Side-chain changes in a minibinder against a DUF3006 protein

A lone tryptophan sat on a strand of the target, a DUF3006 domain-containing protein from Thermotogota. With a phenylalanine, adjacent prolines and several aliphatic side chains, it formed a hydrophobic site bordered by charged residues. All structures and outcomes described here were computed, and none was measured by experiment.

Target sequence: MSDCEKLLEKIAERFGCKVWVCEKIGKRISHIPGLKAGEERFLPPMVGFEDEKYVVFVQADEMSDQLKDMCEKVIECVRSDRKDRTPPRKGDS

Starting binder, 64 residues: NPKMKKKKLSKKELKKAKKELAKYDDAYQAILPPNGYVVFLVRKNGKRYLYVFDKNGNIYEYQV

Predicted complex (target, then binder):
Amino acid sequence: MSDCEKLLEKIAERFGCKVWVCEKIGKRISHIPGLKAGEERFLPPMVGFEDEKYVVFVQADEMSDQLKDMCEKVIECVRSDRKDRTPPRKGDS
Amino acid sequence: NPKMKKKKLSKKELKKAKKELAKYDDAYQAILPPNGYVVFLVRKNGKRYLYVFDKNGNIYEYQV
């Protein structure tokens, strides 16, 4: 189990939510296989965090700031783990 | 408490809404199993919105 999958499981357990990570490809969003945790809820999904390449969707009773912060950390983990081929923009340093 | 706005639409309205949502800037579409939600993530008037379509003809709007 990857570090990012372990982080997702911690989020699902702590917040009682379903969480999963998707990738933006062209005009579509596709789930990244294996990057999910928690049990499905009968709630519409929400966006926990997104950046230029990724989106974290969440099914939870509430979207707390702590949950949003953890979703951001998931995307940071995914970028690091995959060695994302999209380099940081030169102005970011 | 997420602040989603929910609205029931007719079949014709749903088809039109999906076509119009695909035209916004920075627009992305997905189908999110297992519940079969169809989602559109769009930029509308400088703001970020998620639109969610369920199987019962409901549309939800969430400002990201």
């Amino acid at each position: 189990m990857s570090d990012c999958e372990k982080l997702l499981e911690k989020i699902a357990e702590r917040f009682g939510c379903k969480v999963w990570v998707c990738e933006k490809i062209g005009k579509r969003i596709s789930h990244i296989p294996g990057l999910k945790a928690g049990e499905e809820r009968f709630l519409p999904p929400m966006v926990g965090f997104e950046d230029e390449k990724y989106v974290v969707f969440v099914q939870a009773d509430e979207m707390s700031d702590q949950l949003k912060d953890m979703c951001e950390k998931v995307i940071e983990c995914v970028r690091s783990d995959r060695k994302d081929r999209t380099p940081p923009r030169k102005g970011d340093s | 408490n997420p602040k989603m706005k929910k609205k029931k639409l007719s079949k014709k309205e749903l088809k039109k809404a999906k076509k119009e949502l695909a035209k916004y800037d920075d627009a992305y579409q997905a189908i999110l199993p297992p519940n079969g939600y169809v989602v559109f993530l769009v930029r509308k008037n400088g703001k970020r919105y998620l639109y969610v379509f369920d199987k019962n003809g409901n549309i939800y709007e969430y400002q990201v």

Each mutant was made from the best design so far, called the parent, and compared with it. All mutations were in the binder.

The first mutant combined N1H, A30R and Y37E. Binder Asn1 had grazed target Asp61 and Glu62, and Ala30 had rested on target Ile29. Binder Tyr37 had covered target Leu43, Pro44 and Pro45 while hydrogen bonding to the Leu43 backbone. Engagement with the target likely faded sharply, and no reliable complex emerged. Glutamate probably could not replace a ring lying against prolines, though arginine may also have crowded the target.

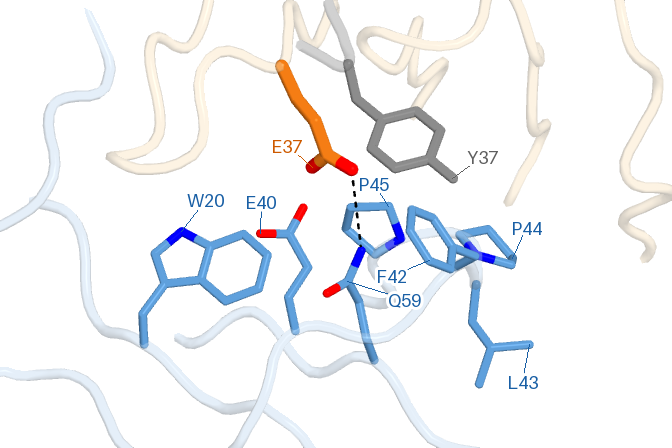
Y37E, with the old side chain in gray, the new one in orange and target residues, including Leu43, Pro44 and Pro45, in blue. Dashes in these pictures mark polar contacts in a single prediction; the text counts only contacts that most of the models share.

L32I and Y62V changed a leucine that had touched target Trp20, Pro45 and Phe57 and a tyrosine that had lain on target Met46 and Val47. Against the parent, they were predicted to leave a far poorer binder. Isoleucine kept the leucine's partners, but valine made no lasting contact. Binder Asn35 also lost its hydrogen bond to target Glu40, and binder Leu50 left target Phe57. Valine's short reach was a plausible cause, although isoleucine's branching could have shifted the fit.

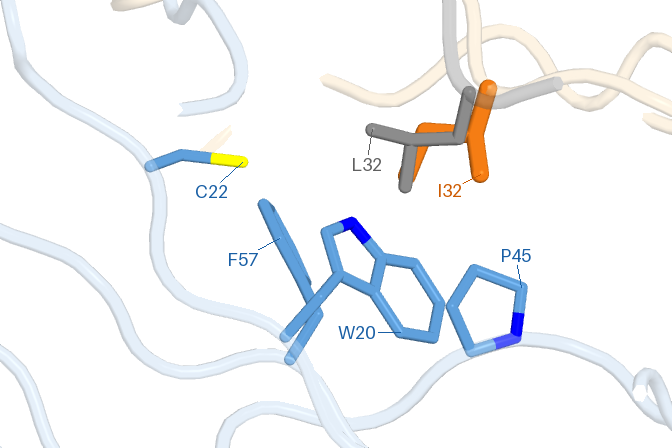
L32I beside target Trp20, Cys22, Pro45 and Phe57.

V39R and L41F altered the binder's third strand, where the valine had met target Phe57 and the leucine target Ile29 and Val55. The pair seemed to diminish predicted affinity greatly, and the binder could not be placed with confidence. Both mutations added bulk to a hydrophobic patch, and arginine may also have carried a charge into it.

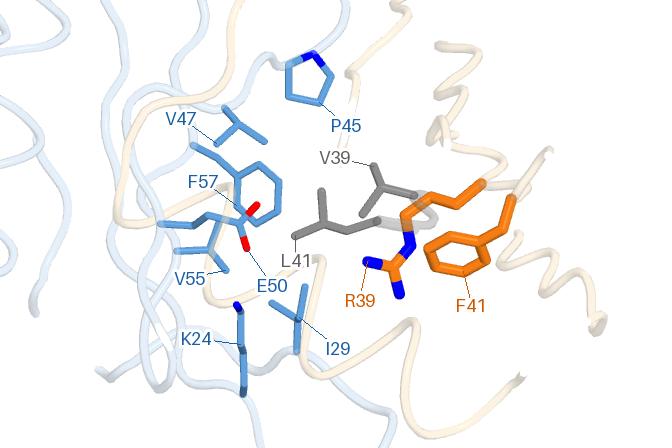
L41F and V39R laid onto the parent's pose, near target Ile29, Val55 and Phe57.

P2I and L32K replaced a proline that had brushed target Met63 and the leucine against target Trp20, Pro45 and Phe57. Versus the parent, this mutant was predicted to be much the weaker binder. Its position on the target was uncertain. The cost of burying lysine's charge among nonpolar rings was the likelier explanation, but P2I was not tested separately.

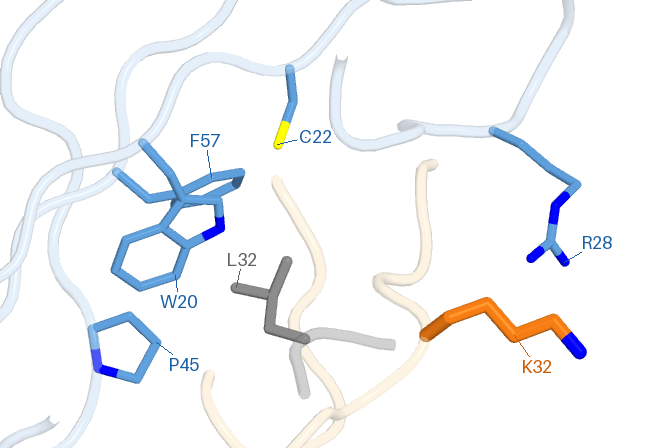
L32K laid onto the parent's pose, near target Trp20, Pro45 and Phe57.

L14V, Q29E and N35G came together. Binder Leu14, in the helix, had made no steady target contact, Gln29 had paired its backbone with target Lys27 and Ile29, and Asn35 had hydrogen bonded to target Glu40. Predicted engagement remained about steady, and the parent was retained. Glutamate kept the backbone pairing, glycine only skimmed Glu40, and binder Leu41 gained contact with target Glu50. Pairing through the main chain can accommodate different side chains, and the asparagine's bond appeared dispensable here.

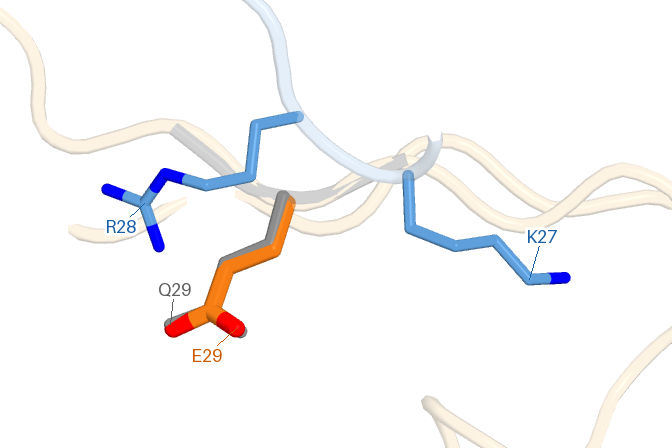
Q29E beside target Lys27 and Arg28.

The next mutant carried Y28R, Q29E and L41Y. Binder Tyr28 had lain across target Lys24, Lys27 and Ile29, next to the backbone pairing of Gln29, while binder Leu41 had touched target Ile29 and Val55. The mutations were expected to leave a far poorer binder, and gave no dependable pose. Since Q29E had just been tolerated, suspicion fell on placing arginine between lysines, or a bulky, hydroxyl-bearing ring against aliphatic residues.

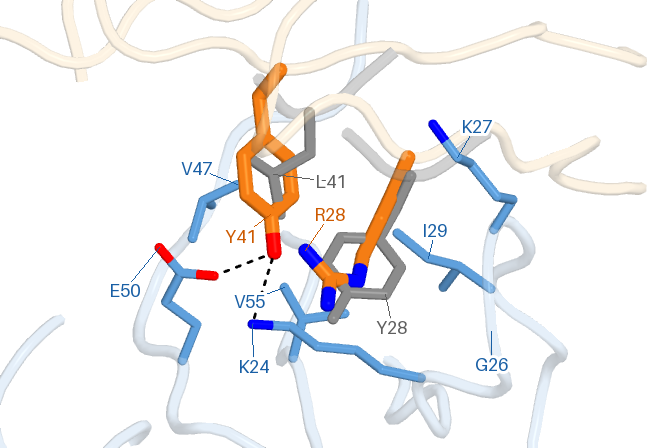
Y28R and L41Y with target Lys24, Lys27, Ile29 and Val55.

P2K, Y28K and Q29F changed the proline near target Met63, the tyrosine on target Lys24, Lys27 and Ile29, and the backbone-paired glutamine. They seemed to cut modelled affinity severely. No convincing complex was found. Tyrosine can lie along the hydrocarbon stems of lysines, whereas another lysine might be repelled by their tips, though the other mutations could have contributed.

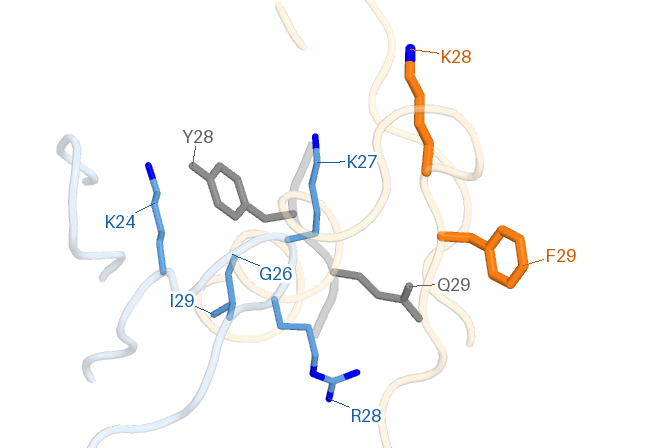
Y28K and Q29F laid onto the parent's pose, near target Lys24, Lys27, Arg28 and Ile29.

L32Y and V64G replaced the leucine on target Trp20, Pro45 and Phe57 and the terminal valine on target Val47. This mutant was computed to be by far the weaker binder. Neither new residue held a steady contact. The backbone around binder Tyr24 and Asp25 formed hydrogen bonds with target Lys27, while binder Asn35 lost its bond to target Glu40 and binder Leu50 left target Phe57. The binder had apparently shifted, perhaps because the hydroxyl fitted poorly or because glycine released the chain end.

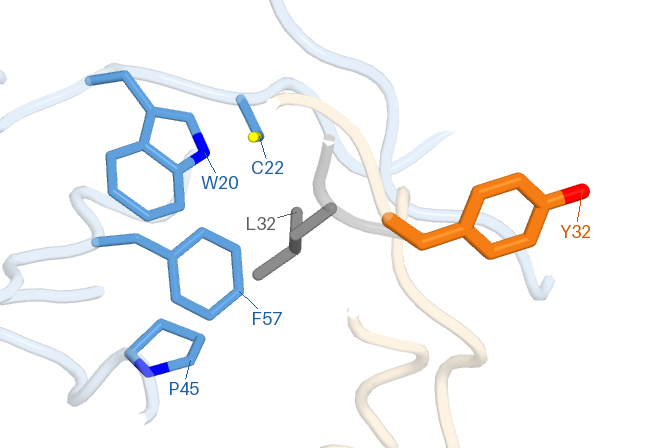
L32Y beside target Trp20, Cys22, Pro45 and Phe57.

R48D was paired with Y62V. The arginine had formed a salt bridge with target Glu50 while sitting near target Lys24, and the tyrosine had covered target Met46 and Val47. Predicted engagement fell steeply, leaving no trustworthy pose. Aspartate probably turned attraction to Glu50 into repulsion, while valine offered less packing surface.

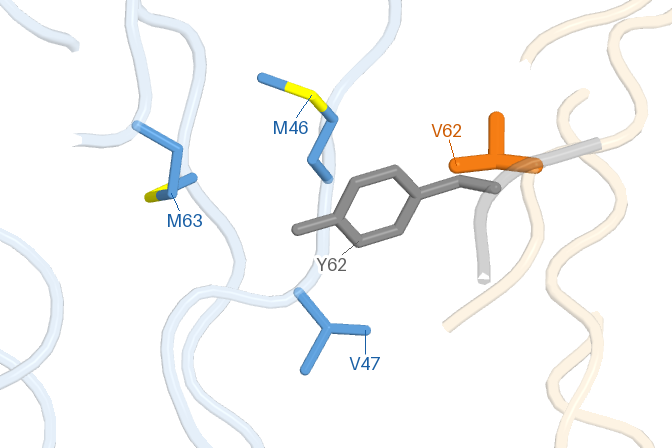
Y62V beside target Met46, Val47 and Met63.

L32F, P34H and Y60F changed the leucine on target Trp20, Pro45 and Phe57, a loop proline on target Glu40 and a tyrosine on target Pro44. Against the parent, they were predicted to make a better binder, and all were carried forward. Binder Phe32 kept the leucine's partners and reached target Cys22, His34 hydrogen bonded to target Lys18 and Glu40, and Phe60 stayed on target Pro44. Fuller packing among the rings and the new polar bonds were both plausible reasons, but no mutation could be credited alone.

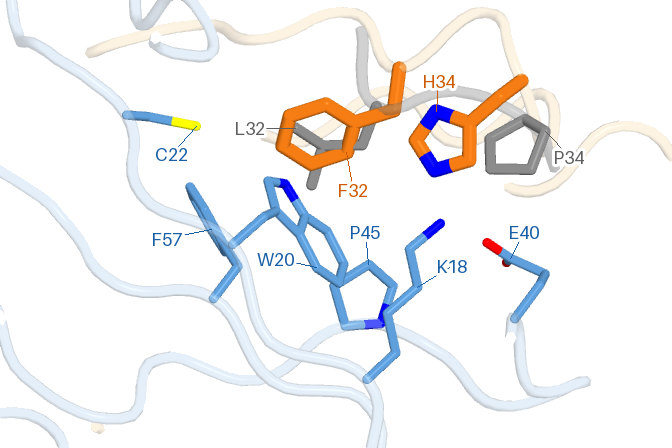
L32F and P34H with target Lys18, Trp20, Cys22, Glu40, Pro45 and Phe57.

In this new parent, F32P and L41M replaced the phenylalanine on target Trp20, Cys22, Pro45 and Phe57 and the leucine on target Ile29 and Val55. They seemed to diminish computed affinity greatly, and the binder found no clear seat. Proline lacks both the aromatic ring and a backbone amide hydrogen, so it probably disturbed the strand as well as the packing. Methionine's share was unknown.

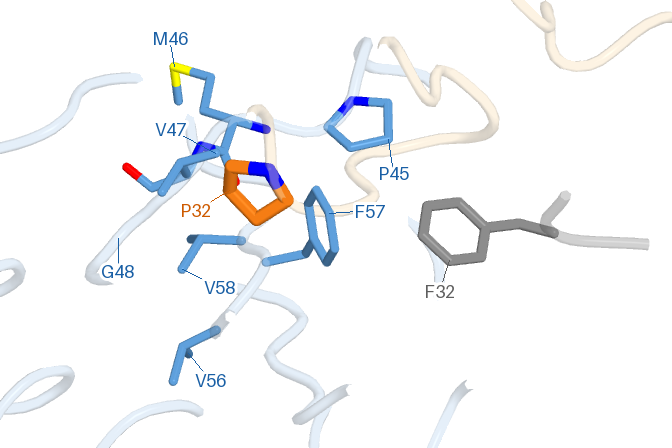
F32P laid onto the parent's pose, near target Pro45, Met46, Val47 and Phe57.

Q29E, F32L and K44S altered the backbone-paired glutamine, the phenylalanine beside target Trp20 and a lysine with no steady target contact. Versus the parent, the mutant was expected to be much the weaker binder. It gave no reliable complex. Losing the ring may have mattered, but an earlier mutant had docked with both this leucine and this glutamate, so the contacts did not explain the size of the drop.

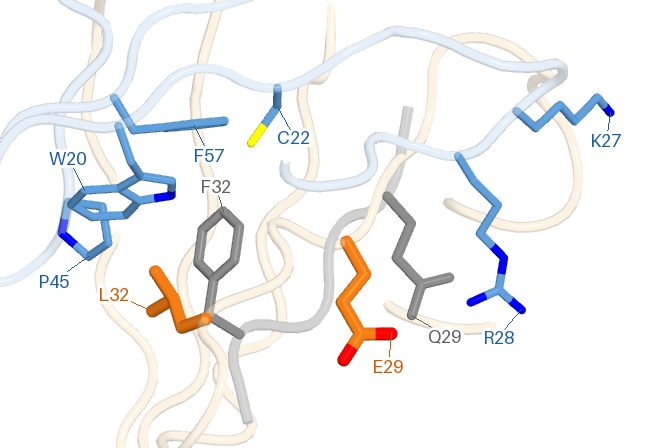
F32L and Q29E laid onto the parent's pose, near target Trp20, Lys27, Arg28 and Phe57.

K18M and Q29K changed a helix lysine without lasting target contact and the glutamine paired with target Lys27 and Ile29. Predicted engagement intensified, and this mutant became the parent. Binder Met18 made no steady contact, and Lys29 kept the backbone pairing. Elsewhere, binder Asn1 gained a hydrogen bond to the backbone of target Asp61, and binder Pro2 settled on target Pro44. Contacts at the mutated positions did not explain the gain, which may have been indirect.

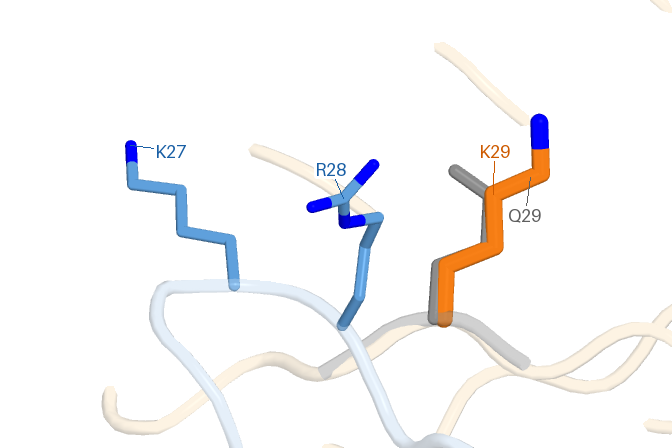
Q29K beside target Lys27 and Arg28.

Y28D and V52T replaced the tyrosine on target Lys24, Lys27 and Ile29 and a valine on target Pro44 and Pro45. They were predicted to leave a far poorer binder, with no settled pose. Although aspartate complements lysine in charge, it probably could not replace the ring's broad surface. Threonine may have added a penalty by bringing a hydroxyl to the prolines.

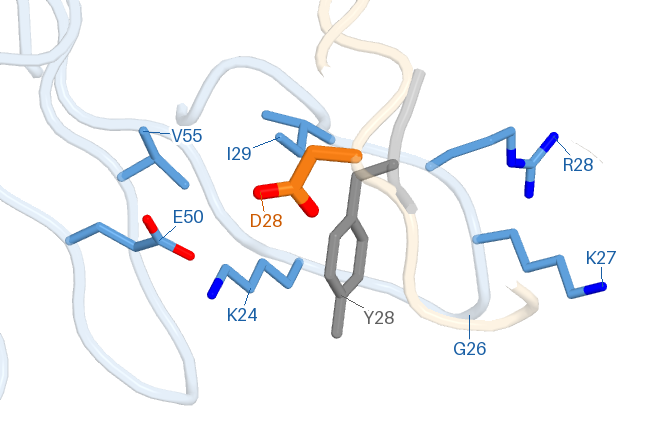
Y28D laid onto the parent's pose, near target Lys24, Lys27 and Ile29.

P2I, R48D and V64I changed the proline now on target Pro44 and Met46, the arginine bridged to target Glu50 and the valine on target Val47. They seemed to lower predicted affinity sharply. Binder Ile2 lay on target Met63 instead, Ile64 stayed on target Val47, and Asp48 sat near the like charge of target Glu50. Binder Asn1 lost its hydrogen bond and binder Leu41 left target Val55, while contacts appeared at target Gly26 and Lys27. Charge repulsion was a likely contributor, consistent with the earlier R48D mutant.

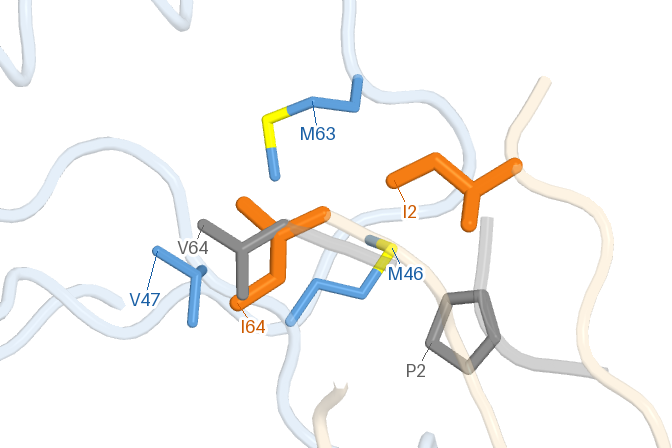
P2I and V64I, with the parent laid onto the mutant's pose, near target Met46, Val47 and Met63.

A27S and Y28D altered an alanine that had just reached target Lys27 and the neighbouring tyrosine on target Lys24, Lys27 and Ile29. The mutant was modelled as much the weaker binder, and its placement was unresolved. Because the alanine had offered so little contact, loss of the ring was the more probable cause.

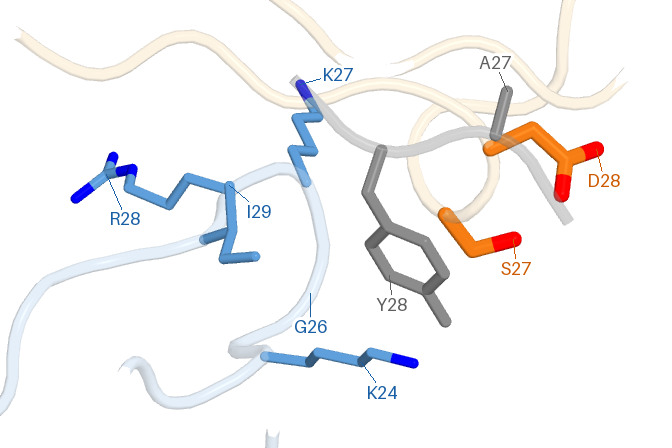
Y28D and A27S beside target Lys24, Gly26, Lys27 and Ile29.

Y28D, H34N and V52L changed that same tyrosine, the histidine now resting on target Glu40 and the valine on target Pro44 and Pro45. Expected engagement faded greatly, and no credible arrangement emerged. The missing ring again offered an explanation, although asparagine may have reached Glu40 less well and leucine may have crowded the prolines.

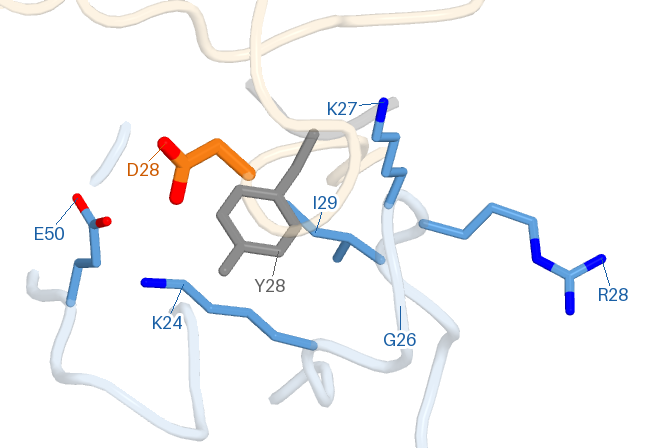
Y28D laid onto the parent's pose, near target Lys24, Lys27, Ile29 and Glu50.

K7I and Y28D replaced a loop lysine without steady target contact and the tyrosine on target Lys24, Lys27 and Ile29. Against the parent, they were predicted to leave a far poorer binder. The complex was again ill defined. With the lysine outside the interface, this pointed to the tyrosine's packing, though Y28D was never tested alone.

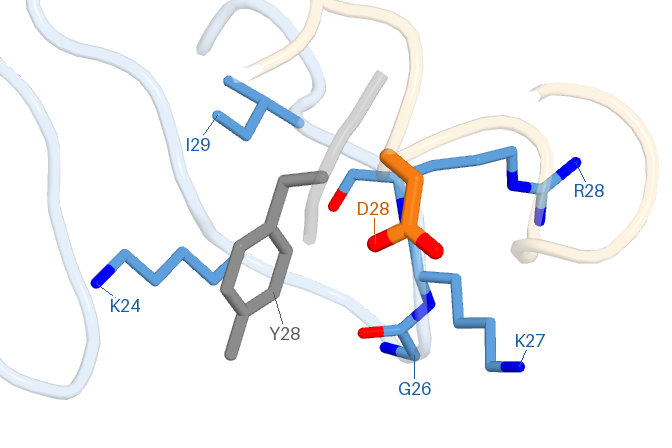
Y28D laid onto the parent's pose, near target Lys24, Gly26, Lys27, Arg28 and Ile29.

K29I and L41Y changed the lysine paired through its backbone with target Lys27 and Ile29 and the leucine on target Ile29 and Val55. They seemed to diminish predicted affinity severely, and no pose could be trusted. Isoleucine generally suits strands, so an oversized tyrosine was the likelier cause, in keeping with the other mutants that put a ring at binder position 41.

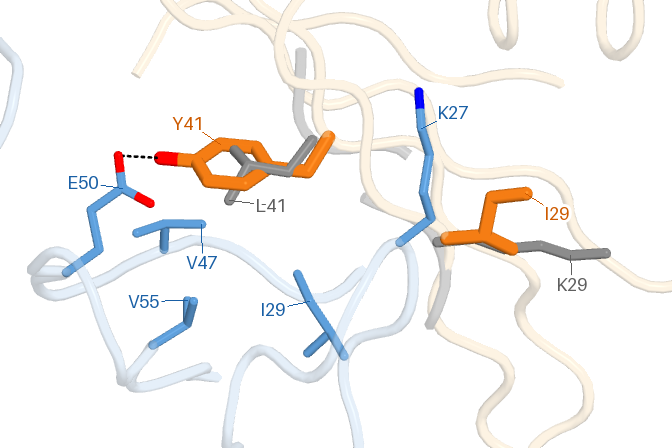
L41Y and K29I with target Lys27, Ile29, Val47, Glu50 and Val55.

The best design overall carried K18M, Q29K, L32F, P34H and Y60F. It was predicted to bind far better than the starting binder, and its interface was modelled with confidence.

Final sequence: NPKMKKKKLSKKELKKAMKELAKYDDAYKAIFPHNGYVVFLVRKNGKRYLYVFDKNGNIFEYQV

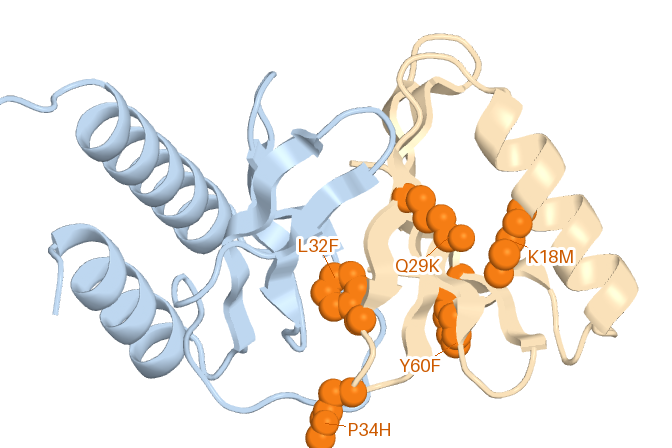
The whole final complex, with the target in pale blue, the binder in pale orange and the side chains that differ from the start as orange spheres.

The predictions favored a binder strand paired with the backbone of target Lys27 and Ile29, backed by a broad hydrophobic face. Because mutations always came in groups, the preference at each position remained an inference. Binder position 28 suited tyrosine lying across target Lys24, Lys27 and Ile29. Position 32 did best with phenylalanine against target Trp20, Pro45 and Phe57, and in the final model also His31, with leucine workable in the starting design. Position 29 kept its backbone pairing as glutamine, glutamate or lysine.

Around these, the favored design held Val39, Leu41 and Leu50 against the target's hydrophobic strands, and Tyr37, Val52 and Phe60 around target Pro44 and Pro45. Binder Tyr62 covered target Met46 and Val47. At the rim, binder Arg48 bridged to target Glu50, and binder His34 rested on target Glu40, although its hydrogen bonds did not persist.

The predictions argued against charged side chains at binder positions 28, 30, 32, 37 and 39, even where a nearby target charge looked complementary. They also disfavored mutants with proline or tyrosine at binder position 32, an aromatic ring at 41, an acid at 48 or a side chain as short as valine at 62.